Designing a minibinder for UPF0260 protein CPS_3515

How can a small protein cover a surface that mixes acidic and greasy side chains, when burying a charge without a partner is costly? This site on the bacterial UPF0260 protein CPS_3515 poses that problem for an 83-residue minibinder. Every structure and outcome here is a computer prediction, untested by experiment.

Target sequence: MIDKNTQENPFWQTKSLAEMTRPEWESLCDGCAKCCLNKFIDDEDTDDDSELLPTDHIKEGEHIFYSNIACHLLNEKSCQCSKYEQRTTLVPDCVRLTQENIDAVFFMPPSCTYRRLQEGRGMPSWHPLLHKGKKSAMHKAGMSVRGKIVKDNEVSIENFEDHIVIWPLNDID

Starting binder: QKKISEEDEKKIRKRLSQTIEIGGYVFGEEAKEIIKNLQKALNNGKLDVEILLSYLMKYSKDFKGSKIIRRLFKKIIAILIAR

Each mutant is compared with the parent sequence, the best design so far. The starting binder has no reliably modelled position on the target.

1. What does E21M + I22M do in the binder's first helix? The modelled interaction gets weaker. Neither the start nor this double methionine mutant is placed reliably, so contacts cannot explain the drop, and the parent sequence stays.

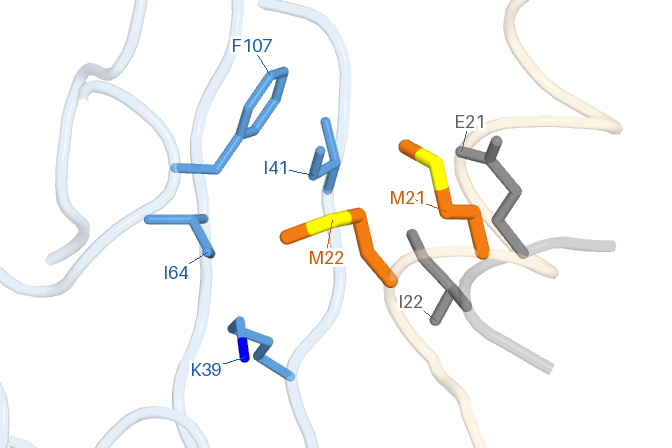
E21M + I22M near target Lys39, Ile41 and Phe107, with the old binder laid onto the new pose; old side chains are gray, new ones orange and target residues blue. Throughout, dashed lines are the polar contacts of just the one model drawn; the text follows the consensus of the predictions, so the two can differ.

2. How does F27M + K67F + R71Y fare? It is computed to be unfavorable and is dropped. The fourth helix trades positive charges for aromatic rings, perhaps a poor match for an acidic target, but there is still no dependable pose to support that guess.

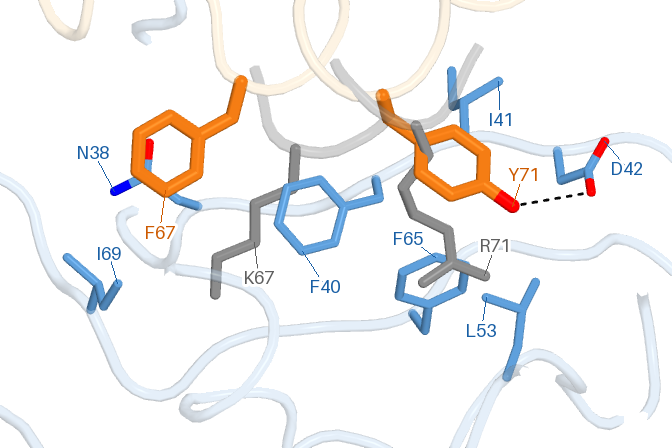
K67F + R71Y near target Phe40, Asp42 and Phe65, with the old binder laid onto the new pose.

3. What follows from D8E + Q18V + T19V, all in the first helix? The modelled interaction gets stronger, and this mutant becomes the parent sequence. A definite pose emerges, with binder Val18 against target Ile164, while binder Glu8 and Val19 make no lasting contact. Replacing a polar amide with a small hydrocarbon plausibly suits the isoleucine, though no swap is tested alone.

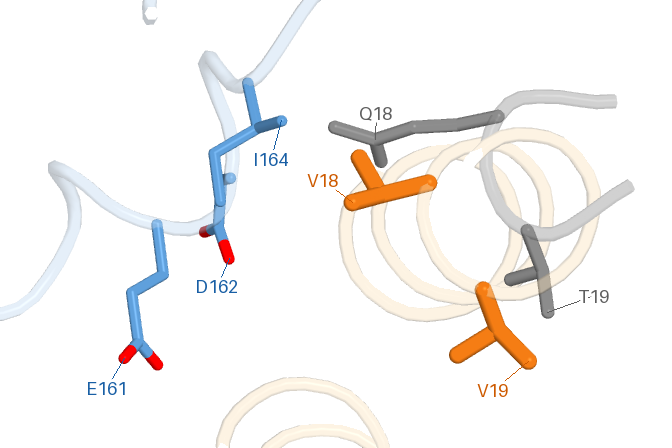
Q18V + T19V with target Glu161, Asp162 and Ile164.

4. What happens with K14Y + I68Y? The pair is predicted to be severely damaging and is discarded. In the parent sequence, binder Lys14 rests on target Asp162, and binder Ile68 nestles among target Phe40, Asp42 and Ile164. The mutant has no reliable pose, possibly because one tyrosine removes a useful charge or the other crowds a snug site.

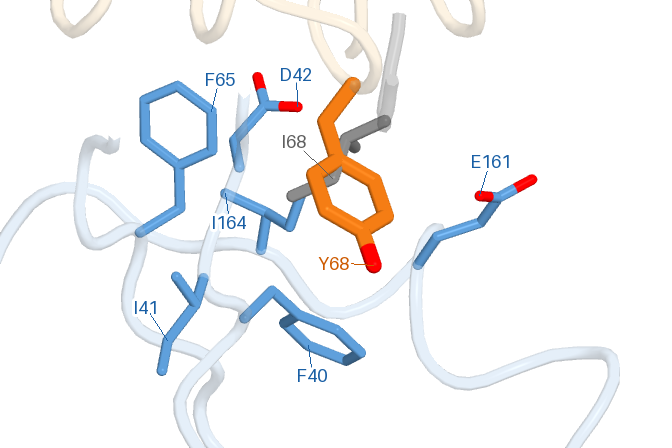
I68Y with target Phe40, Asp42 and Ile164.

5. What is the effect of Y25A + R71K? It is expected to hurt, so the parent sequence stands. Binder Lys71 keeps the arginine's salt bridge to target Glu161, but Ala25 cannot reach target Phe65 and Leu169 as the tyrosine does. The missing ring is the likelier cause, although binder Arg15 and Lys67 also lose packing against target Asp162 and Asp43, respectively.

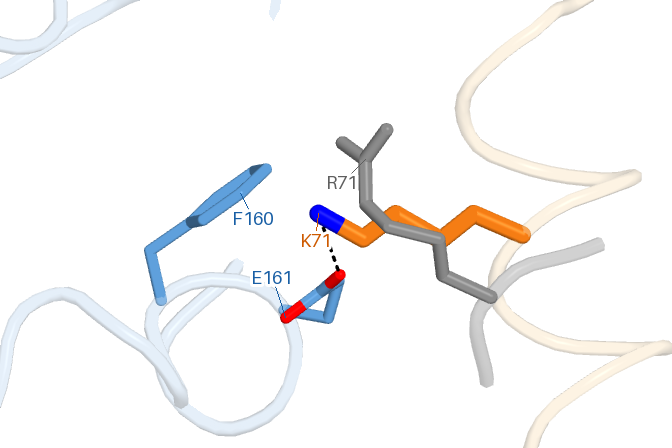
R71K with target Phe160 and Glu161.

6. How does Y25N + S66L + K75R compare? The modelled interaction gets much weaker, and the swaps are not kept. The pose becomes uncertain. Binder Asn25 lacks the ring, and Leu66 lacks the hydroxyl with which the loop serine can hydrogen-bond to target Asp42. Binder Arg75 retains the charge that pairs with target Glu161, making it a less obvious suspect.

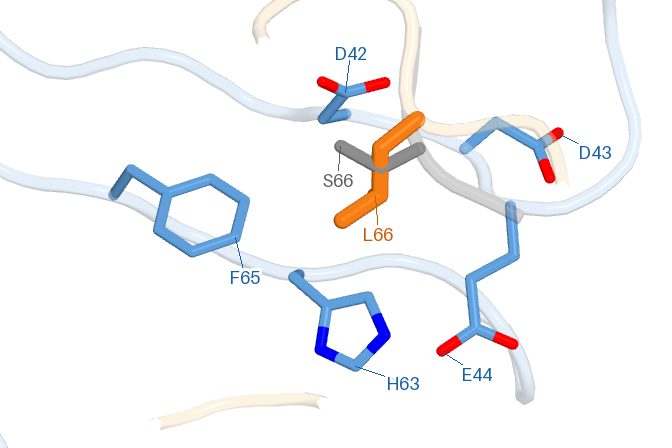
S66L with target Asp42, Asp43 and Glu44.

7. Where does K14R + G65K lead? It is predicted to be advantageous, and both swaps carry forward. Binder Arg14 still lies against target Asp162 and adds hydrogen bonds to the backbone of target Asp162 and Ile164, as suits its broad guanidinium group. In the third helix, binder Lys65 forms a main-chain hydrogen bond with target Glu44, which the glycine only grazes. Either may help, despite the loss of binder Lys75's salt bridge.

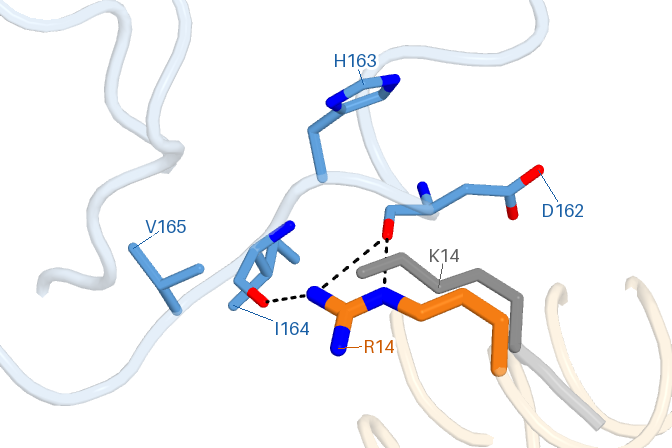
K14R with target Asp162, His163 and Ile164.

8. What comes of V26L + K46R? The pair is predicted to be tolerated, with no clear gain, so the parent sequence remains. Binder Leu26 covers target His63 and Phe65 just as valine does, and loop position 46 stays out of contact. Binder Lys75 regains its salt bridge, while Arg14 loses its bond to target Ile164.

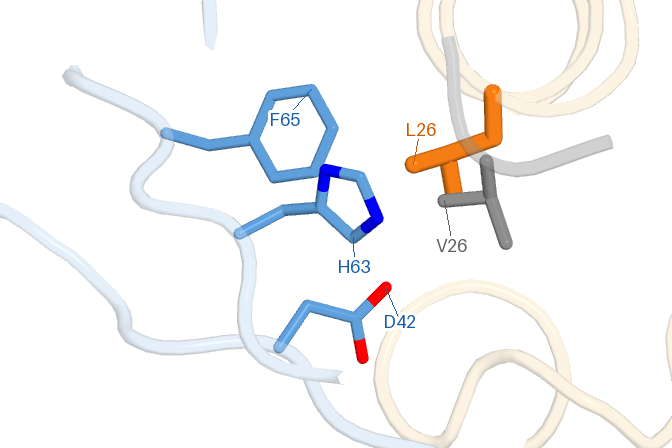
V26L with target Asp42, His63 and Phe65.

9. What about E21R + Y25F + K75Y? It is computed to be highly unfavorable and is set aside. No trustworthy pose survives. The mutant reverses the charge beside target Ile166, removes binder Tyr25's hydroxyl, and replaces the lysine that bonds to the backbone of target Glu158. Keeping a ring at binder position 25 is not enough in this combination.

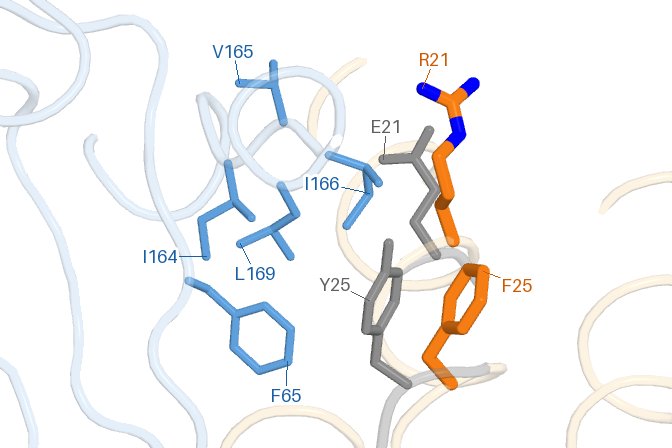
E21R + Y25F near target Phe65, Ile166 and Leu169, with the mutant laid onto the earlier design's pose.

10. What does E21D + V26L bring? It is expected to help, giving a new parent sequence. Binder Asp21 still touches target Ile166, and Leu26 still meets target His63 and Phe65, so these contacts do not explain the gain. Elsewhere, binder Arg70 bonds to the backbone of target Glu44, Val18 reaches target Asp162 and Lys75 pairs with target Glu161, while Arg14 loses its backbone bonds. V26L brings no clear gain alongside K46R, which hints that the shorter acid matters.

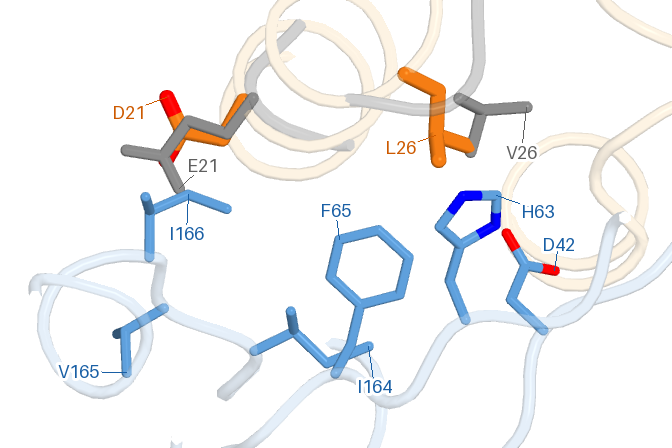
E21D + V26L with target His63, Phe65 and Ile166.

11. How does the binder respond to F73A + R83Q? The modelled interaction is essentially unchanged, and the parent sequence is retained. Neither position, in the fourth helix or at the chain's end, holds the target before or after. Polar contacts elsewhere rearrange with no apparent net benefit.

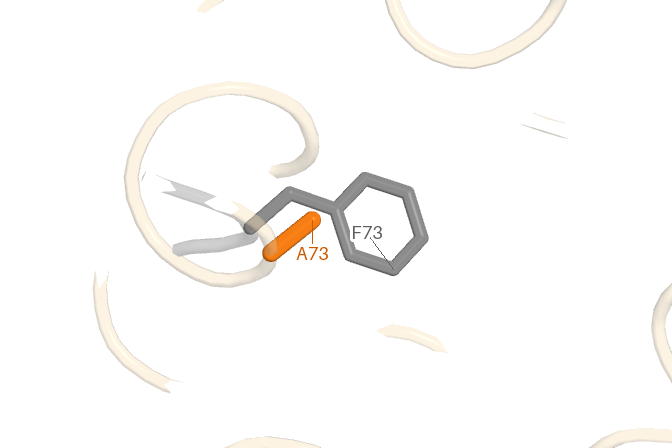
F73A, with no target residue near enough to be drawn.

12. What results from K65R + S66V + R70E? The modelled interaction gets weaker, so these swaps are left behind. The pose shifts, and binder Arg65 finds a salt bridge with target Asp56. However, binder Val66 loses serine's hydrogen bond to target Asp42, Glu70 loses arginine's hold on target Glu44 and Thr46, and Lys67 lets go of target Asp43. Removing hydrogen-bond donors and adding negative charge probably suits this acidic loop poorly.

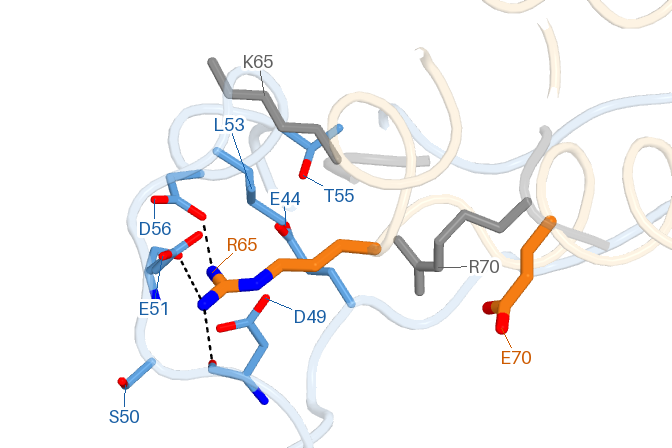
K65R + R70E with target Glu44, Asp49 and Asp56.

13. How does I22Q + Y25K + K64Q turn out? It is expected to hurt badly and is not adopted. The binder can no longer be placed with confidence. In the parent sequence, Ile22 and Tyr25 together cover target Phe65, Ile164 and Leu169, whereas binder Lys64 only brushes target Glu44. Putting polar groups on that greasy patch is the likeliest problem.

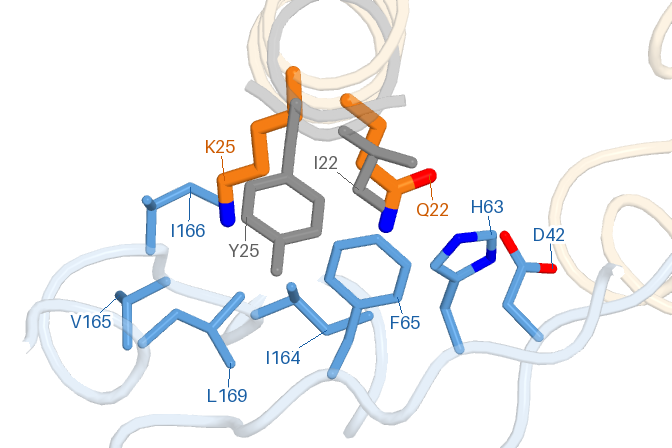
I22Q + Y25K near target Phe65, Ile164 and Leu169, with the mutant laid onto the earlier design's pose.

14. What is predicted for R14Y + K64Y + R70F? The set is computed to be strongly unfavorable, leaving the parent sequence in place. Binder Tyr14 loses touch with target Asp162, Phe70 gives up target Glu44 and Thr46, and Tyr64 merely skims target Asp45. Each swap removes a positive charge near target acids, which plausibly accounts for the decline.

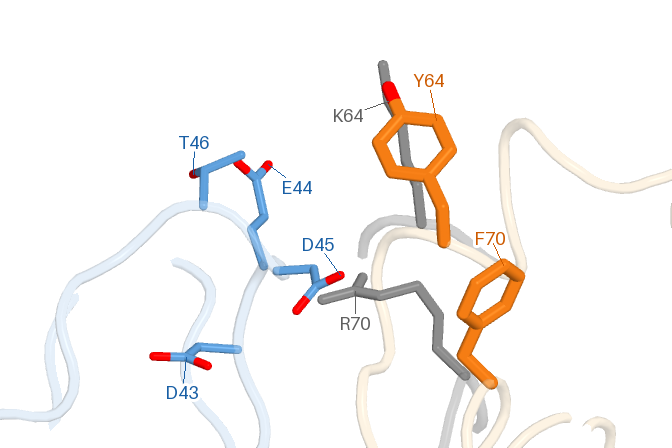
K64Y + R70F with target Asp43, Glu44, Asp45 and Thr46.

15. What does R14F + K65M + L72V do? It is predicted to be very damaging and is not carried forward. Binder Phe14 still contacts target Asp162, Met65 makes a main-chain bond with target Asp45, and Val72 settles against target Glu161. Yet binder Arg15 and Val18 lose their packing against target Asp162, and Arg70 trades its backbone bond for a salt bridge to target Asp45. Nonpolar contact with acids seems a poor substitute for positive charge.

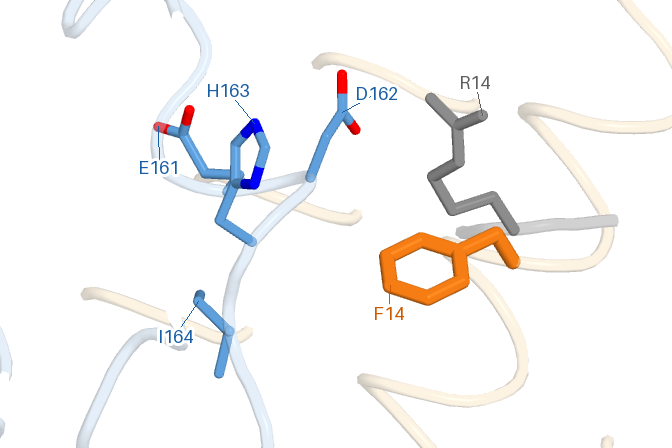
R14F with target Glu161, Asp162 and Ile164.

The best design overall is mutant 10, which carries D8E + K14R + Q18V + T19V + E21D + V26L + G65K. Its predicted interaction is far stronger than the starting binder's, and its interface is modelled with confidence.

Final sequence: QKKISEEEEKKIRRRLSVVIDIGGYLFGEEAKEIIKNLQKALNNGKLDVEILLSYLMKYSKDFKKSKIIRRLFKKIIAILIAR

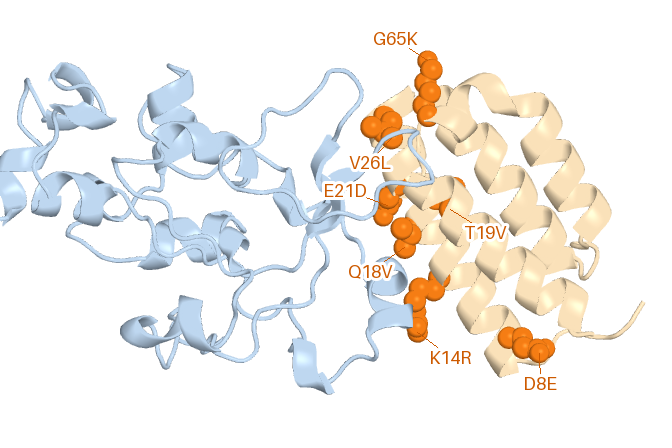
The final complex, with the target pale blue, the binder pale orange and side chains that differ from the start as orange spheres.

The predictions favor a nonpolar face on the binder's first helix. Val18, Ile22, Tyr25 and Leu26, joined by Ile68 from the fourth helix, cover target His63, Phe65, Ile164 and Leu169, with binder Asp21 beside target Ile166. Around this patch, they favor positive charges and hydrogen-bond donors: binder Arg14 and Arg15 at target Asp162; Ser66, Lys67 and Arg70 along target Asp42 to Thr46; and Arg71 and Lys75 at target Glu161.

Most swaps come in groups, so individual blame is uncertain. Still, every mutant that replaces binder Tyr25, Ile22 or Ser66, or puts a ring at position 14 or 68, is predicted to bind less well. The predictions favor keeping polar side chains off the greasy patch and not trading the surrounding positive charges for aromatic or acidic residues.